Design review of a minibinder against an aspartate/glutamate racemase family protein

The target is an aspartate/glutamate racemase family protein from Comamonadaceae.

Target sequence: MHILLLNPNTHAQTTTMMVRLVQQQLPAGWQVCGVTASDGVPLITNEAELEAAAAPVQSCWAQALQSPGVRWDGVILACFADPAIAWLRKATGIPCVGIGEAALRAASAGQRRFGIATTTPQLDAPMRAMVQRLGLEDLYTGARYTAGSPLHLVAQADALNQQLYQAVQHCVADDGAQAVVIGGGPLGQAAQTLAAHTSTPLIAPLTAAAQWMQHTLTSS

Starting binder: SLLANLSEEQLLAFADLVNNFLLGFGIPDDADPEVAEAVLEIVETGDYSEEDEELFDEAWEEWQASQ

Computed backbone of the complex, before any changes:
Amino acid sequence: MHILLLNPNTHAQTTTMMVRLVQQQLPAGWQVCGVTASDGVPLITNEAELEAAAAPVQSCWAQALQSPGVRWDGVILACFADPAIAWLRKATGIPCVGIGEAALRAASAGQRRFGIATTTPQLDAPMRAMVQRLGLEDLYTGARYTAGSPLHLVAQADALNQQLYQAVQHCVADDGAQAVVIGGGPLGQAAQTLAAHTSTPLIAPLTAAAQWMQHTLTSS
Amino acid sequence: SLLANLSEEQLLAFADLVNNFLLGFGIPDDADPEVAEAVLEIVETGDYSEEDEELFDEAWEEWQASQ
Repeated sequence: MHILLLNPNTHAQTTTMMVRLVQQQLPAGWQVCGVTASDGVPLITNEAELEAAAAPVQSCWAQALQSPGVRWDGVILACFADPAIAWLRKATGIPCVGIGEAALRAASAGQRRFGIATTTPQLDAPMRAMVQRLGLEDLYTGARYTAGSPLHLVAQADALNQQLYQAVQHCVADDGAQAVVIGGGPLGQAAQTLAAHTSTPLIAPLTAAAQWMQHTLTSS
Repeated sequence: SLLANLSEEQLLAFADLVNNFLLGFGIPDDADPEVAEAVLEIVETGDYSEEDEELFDEAWEEWQASQ
């Protein structure tokens, strides 16, 4: 199986890390290859940036098609907002999943209520729009955000994890969530650390996308 | 102080990169080298001065208003 991971942002080091995380979730012998946009936006926090990210997605797919002798079996769109996912599905004709949709569908499994714990309040409107597009409003309990200075959280990994854990606790105790999505790509790695301290299912977006892809490609 | 020598424009770029790191993204290949070095130093050492915090807080507020 050859899986393409598309990063519509310009951060090549982020693409390499995401490929490694997805590869760890897939069977031995599956190949995960990343493509990073050269001219995309670095971060999608609003509707204008979401619309602008469609061109980088299309460009990444065109670049992937230039790989001689490679037949792609599936595509993971490694951006939580899932920019241009409908276009990508039509253009490729193969299974495609965005990490945002994968996370929200995994979190809502069994019709359970779910929340999101993340760092950036500017993502609230895009996340609500995603929940609405998927028809999950009745199960969505809302988002909780880390507190404290962003500079301190970047400087101290333990402080970031502690604040994410507090956000998870608020999702569960105050909002009634039965599962919590850990927002963002590398924030999905925090899910493993935090899982040692809670019985609540924590959903990492990259893990959810990899699991969806494996299930889809191995089901008959 | 890691931020004291950065221009106002560079401090806004610094705030943008801090946001990227909280969301788990890395440093773009075309990032300003002085800004990238300042971010990476704080990430790697975990250290920053009170002056760095004051400069960041002002830039962060301005960055948020521009989003």

All structures and outcomes described here are computed predictions, and none rests on a binding measurement.

The first candidate applies G26→N + Y48→K to the starting binder, the initial reference. Both sit in loops, G26 grazing target H11 and Y48 lying against target L151, H152 and A155. The pair is predicted to diminish binding and is dropped. N26 meets target Q13 and K48 keeps the tyrosine's partners, but binder G46 loses its backbone hydrogen bond to target Q156. Either replacement could be responsible.

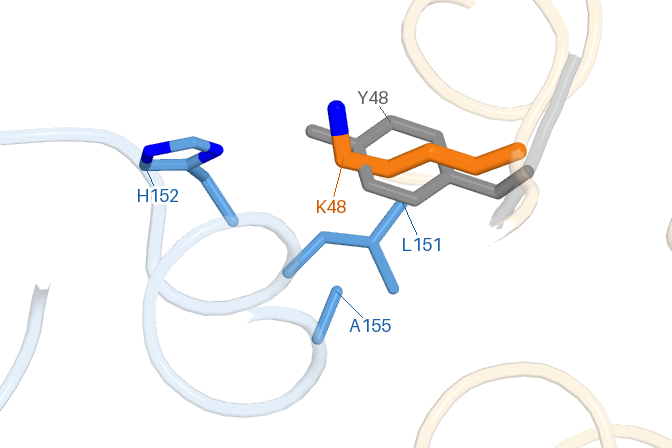
Y48→K beside target L151, H152 and A155, with the old side chain gray, the new one orange and target residues blue. The close-ups each come from a single predicted structure, whose polar contacts are dashed; some don't hold up in repeat predictions, and the text doesn't count them.

L23→T + G24→F alters a helix 1 leucine resting on target L123 and a loop glycine brushing target P186. It is predicted to destabilize the complex severely, and the reference stands. The binder can no longer be placed reliably. Possibly phenylalanine lacks room, or the β-branched threonine disturbs the helix end.

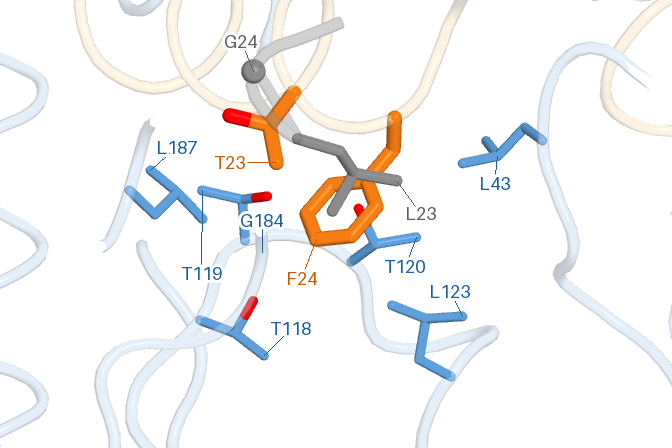
L23→T + G24→F laid onto the reference pose, near target T118 to T120, L123 and G184.

F25→Y adds a hydroxyl to a loop ring that contacts target L43. The replacement is predicted to be harmless but brings no gain and is not kept. Y25 only skims target T14, suggesting that the L43 contact contributes little in this setting.

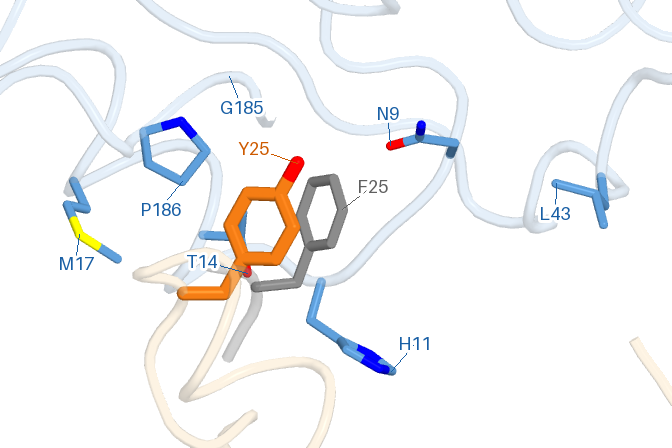
F25→Y with target residues including N9, T14, L43 and P186.

In helix 1, N19→F replaces an amide that hydrogen-bonds to target T120. Binding is predicted to stay about level, so the reference holds. F19 rests against T120, and that packing may offset the missing bond.

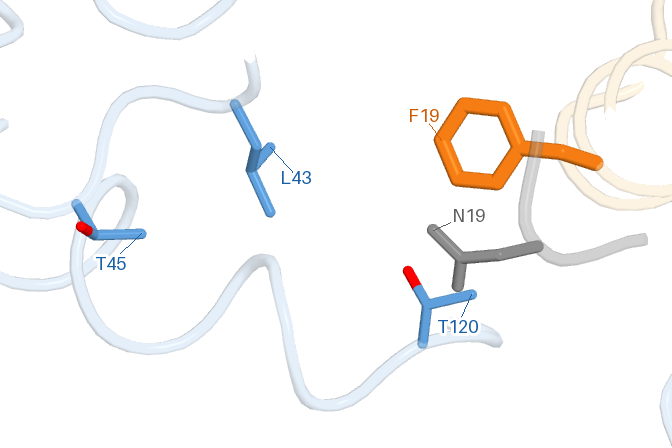
N19→F with target L43, T45 and T120.

L22→S shortens a helix 1 leucine nestled among target T119, P150, L153 and V154. This is predicted to be harmful and is discarded. Serine reaches only P150 and L153, and binder N19 loses its bond to target T120. A small polar side chain probably underfills this largely hydrophobic hollow.

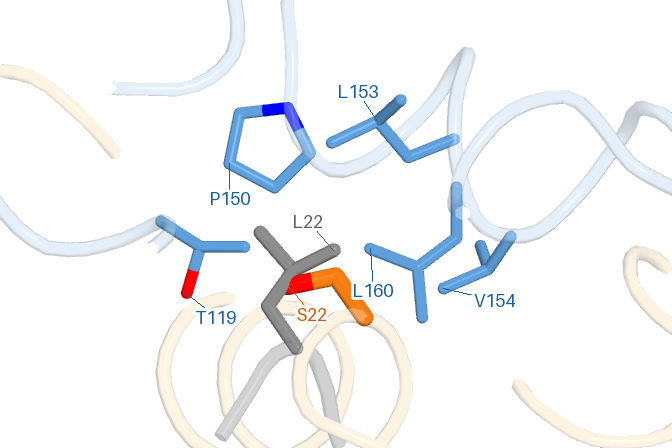
L22→S among target T119, P150, L153, V154 and L160.

F25→G removes the loop ring that leans on target L43. Little change in binding is predicted, and the reference stays. G25 comes lightly against target N9 and T14, again implying that the phenylalanine adds little.

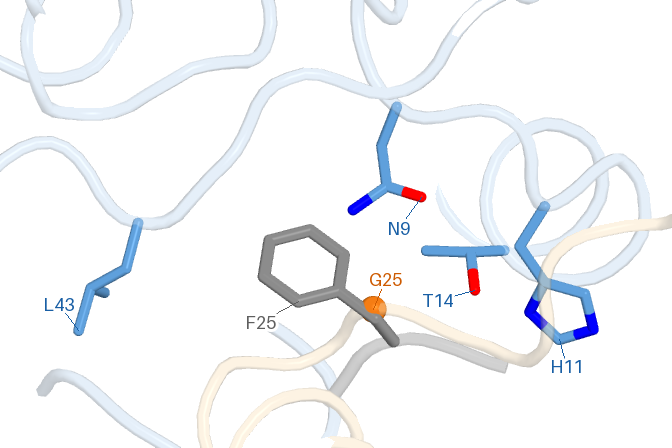
F25→G with target N9, H11, T14 and L43.

N19→Q + F25→Y changes both the amide bonded to target T120 and the ring on target L43. The combination is predicted to boost binding and becomes the reference. Q19 keeps the bond and also nestles against T120, while Y25 brushes target N9, H11 and T14. Since tyrosine alone is neutral, glutamine's longer reach is a plausible cause, though it may depend on its partner.

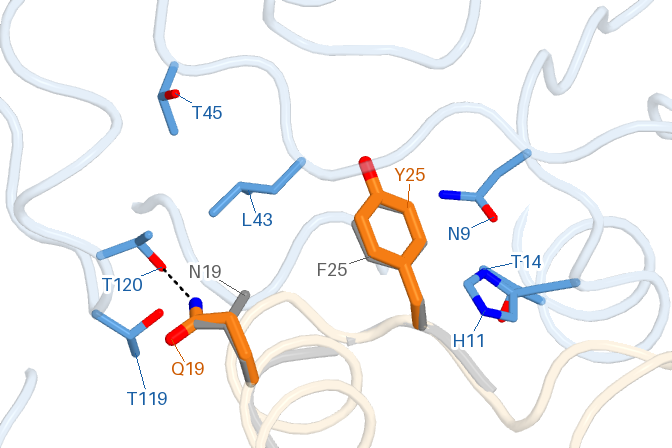
N19→Q + F25→Y near target N9, H11, T14, L43 and T120.

G46→W puts a bulky ring on the loop residue whose backbone bonds to target Q156. A large loss of binding is predicted, so glycine stays. W46 lies against target A155 and bonds to its backbone instead. The loop may need glycine's flexibility to reach Q156.

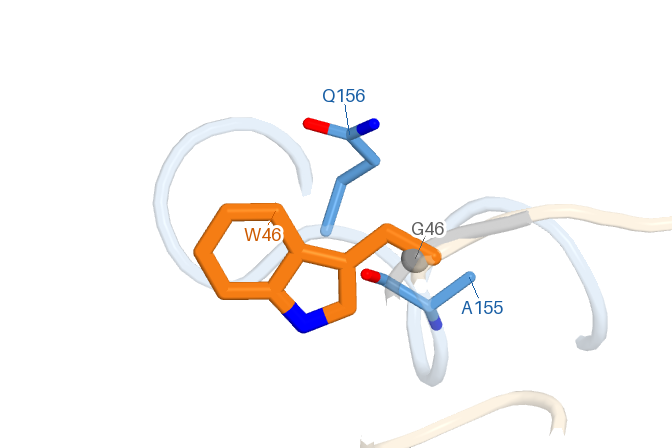
G46→W with target A155 and Q156.

I27→P replaces a loop residue in faint contact with target H11. It is predicted to stabilize the complex and is carried forward. P27 has no lasting target contact, so contacts do not explain the gain; proline may stiffen the loop in a useful shape.

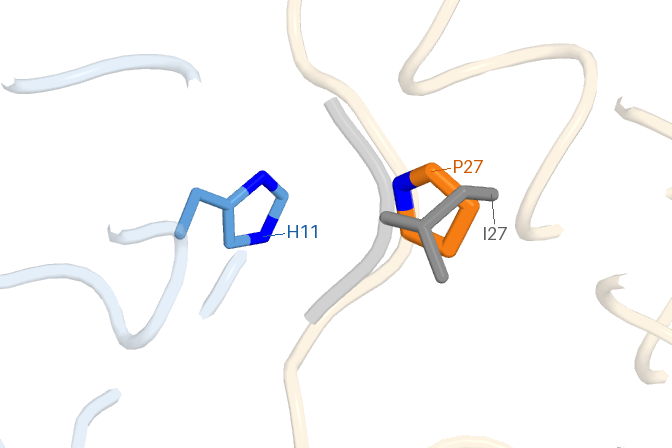
I27→P beside target H11.

F21→Q + L23→Q makes two helix 1 positions polar: F21 touches target V154, and L23 now touches target T120 and L123. The pair is predicted to be helpful and joins the reference. Q21 stays on V154. Q23 meets target L43 and hydrogen-bonds to T118, T119, T120 and the G184 backbone, while its own backbone bonds to that of target L187. Binder N20 gains target P42 and binder Y25 gains P42 and L43, although binder G26 loses a backbone bond to target T14. An amide seems well suited to this threonine-rich site, but neither replacement is tested alone.

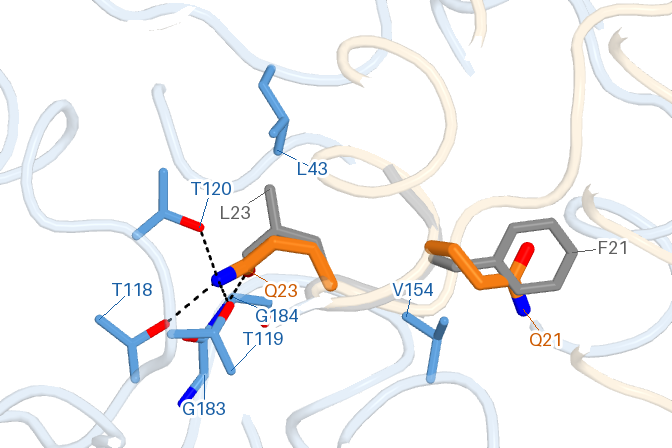
F21→Q + L23→Q with target L43, T118 to T120, V154, G183 and G184.

V39→F + A59→G changes residues in helices 2 and 3 that have no persistent target contact. The candidate is predicted to leave binding much as it is and is not adopted. Neither new residue engages the target. Binder Q19 and N20 lose some packing, apparently at little cost.

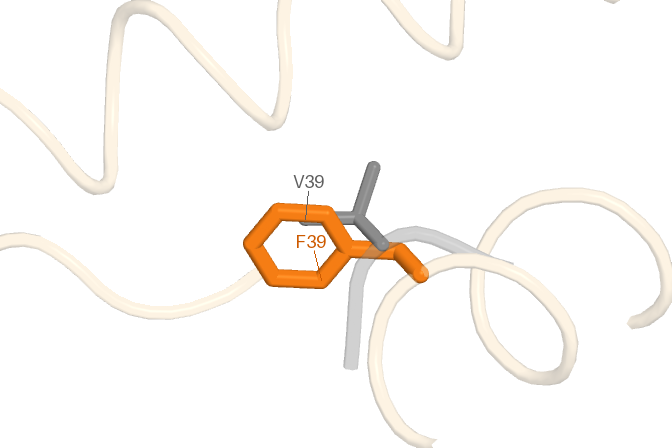
V39→F, with no target residue close enough to draw.

Y48→V + W60→S trims the loop tyrosine on target L151, H152 and A155 and the helix 3 tryptophan on target P150. The pair is predicted to be harmless, without displacing the reference. V48 retains L151 and H152, and S60 leaves the interface. Neither ring seems essential, though new contacts, such as binder V18 with target L151, may compensate.

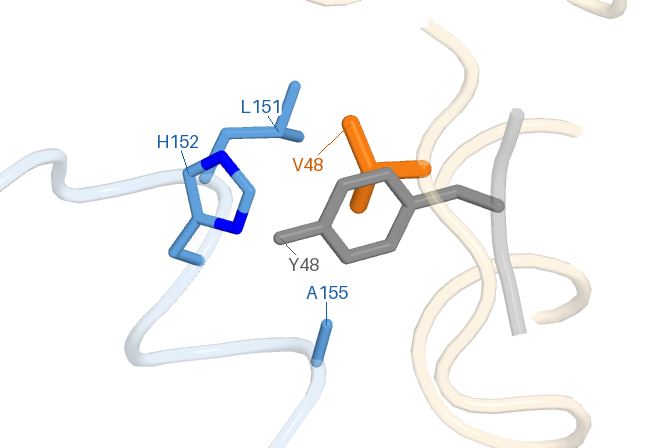
Y48→V with target L151, H152 and A155.

L22→T + Y25→L alters the leucine in the hollow by target P150 and the tyrosine now spanning target N9, T14, P42, L43 and P186. It is predicted to diminish binding and is set aside. T22 bonds to target T119 and G185 but loses L153, and L25 merely grazes N9 and L43. Reduced packing at either position could outweigh the polar contacts.

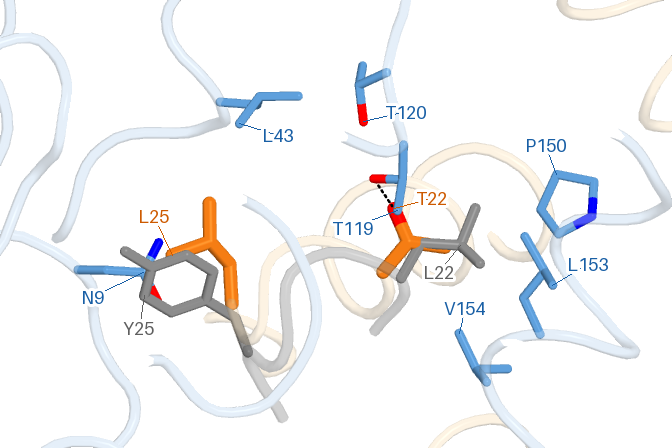
L22→T + Y25→L near target N9, L43, T119, P150, L153 and V154.

Y48→H exchanges the ring on target L151, H152 and A155 for a smaller, more polar one. The replacement is predicted to be very harmful, and tyrosine is retained. No dependable binding arrangement emerges. Taken with the lysine and valine candidates, this hints that hydrophobic character matters here more than having a ring.

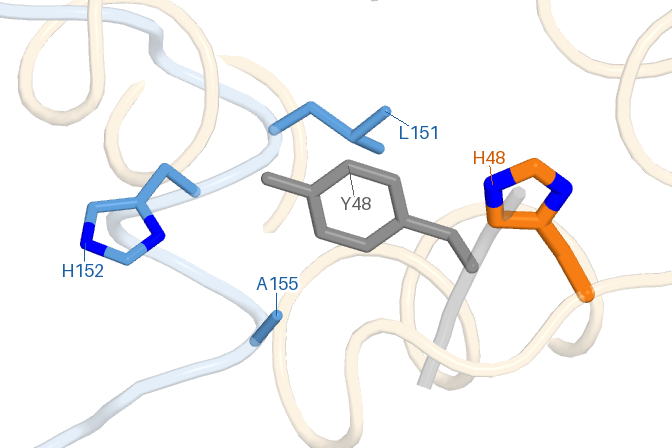
Y48→H laid onto the reference pose, with target L151, H152 and A155.

D30→S removes a loop charge that only just reaches target T10. It is predicted to destabilize the complex greatly and is rejected. The binder's placement becomes uncertain, which so slight a contact cannot explain. Aspartate might support the loop's own shape.

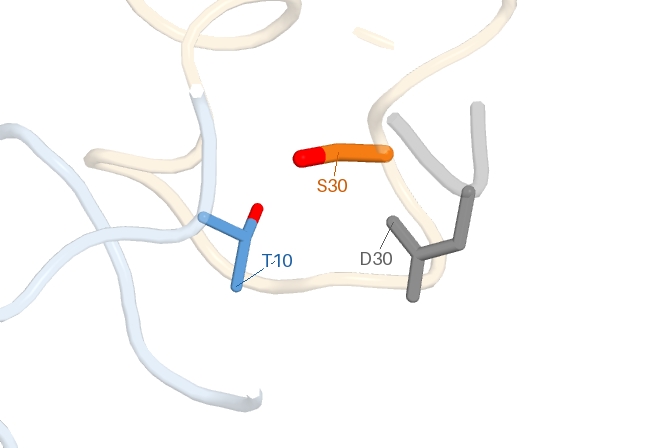
D30→S laid onto the reference pose, beside target T10.

In the same loop, G26→E + D29→N replaces a glycine skimming target H11 and T14 and an aspartate skimming target T10, H11 and A12. Predicted binding falls sharply, so neither is kept. Neither new residue holds a target contact, and the binder shifts, bringing its W63 onto target Q122 and breaking the backbone bond from its L22 to target T119. Altered loop geometry or relocated charge could be the cause.

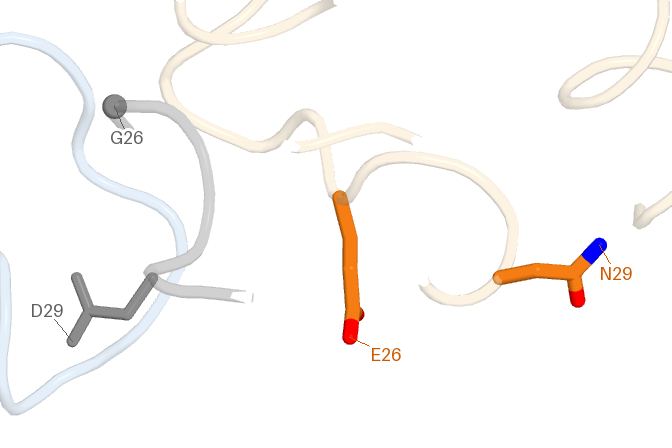
G26→E + D29→N with the old binder laid onto the new pose and no target residue close enough to draw.

E62→K reverses a helix 3 charge that has no regular target partner. It is predicted to be harmless, and the reference is unchanged. K62 also stays off the target, which probably accounts for the indifference.

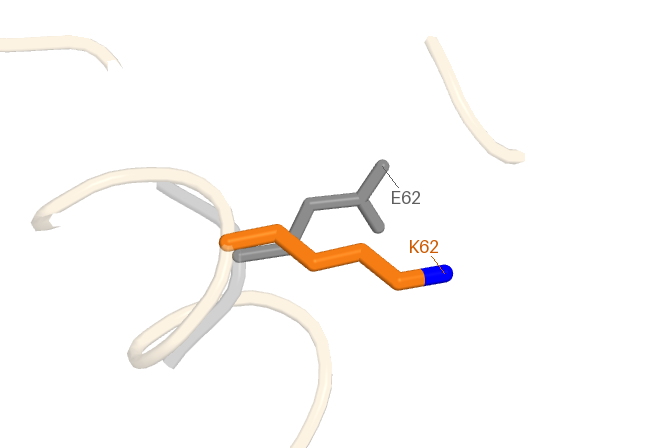
E62→K, with no target residue near enough to show.

The best design carries N19→Q + F21→Q + L23→Q + F25→Y + I27→P. It is predicted to bind far better than the start, with a confidently modelled interface.

Final binder: SLLANLSEEQLLAFADLVQNQLQGYGPPDDADPEVAEAVLEIVETGDYSEEDEELFDEAWEEWQASQ

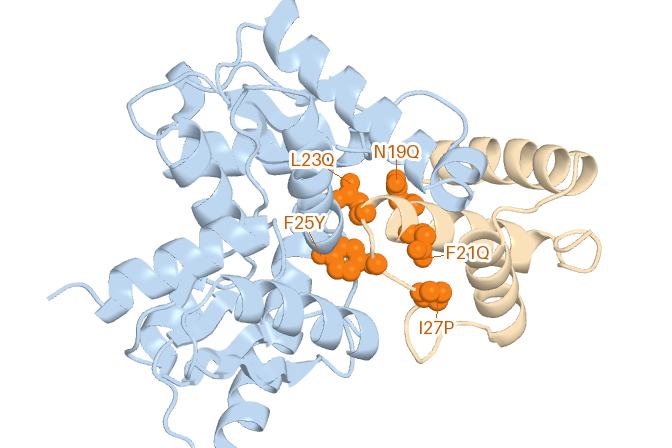
The final complex, with the target pale blue, the binder pale orange and side chains that differ from the start as orange spheres.

The predictions favor a binder that covers the target's P150 to A155 stretch with hydrophobic side chains. Binder L22 fills the hollow there, supported by F14, V18, I42 and F56, which are untested. Position 48 appears to want tyrosine or a nonpolar residue such as valine, while W60 seems dispensable in the one pairing tried.

Around target T118 to T120, they favor amides. Binder Q23, introduced with Q21, supplies a hydrogen-bond network, and in the final model binder Q19 lies on target L43 and T120 and bonds to target Q122. Binder Y25, unimportant at first, ends up packed broadly around target P42 and L43, and proline is preferred at binder position 27.

The predictions argue against small polar residues at binder position 22, histidine at 48 and bulk at 46. They also favor keeping binder D30 and, on the weaker evidence of paired replacements, G24, G26 and D29, however little these loop residues touch the target.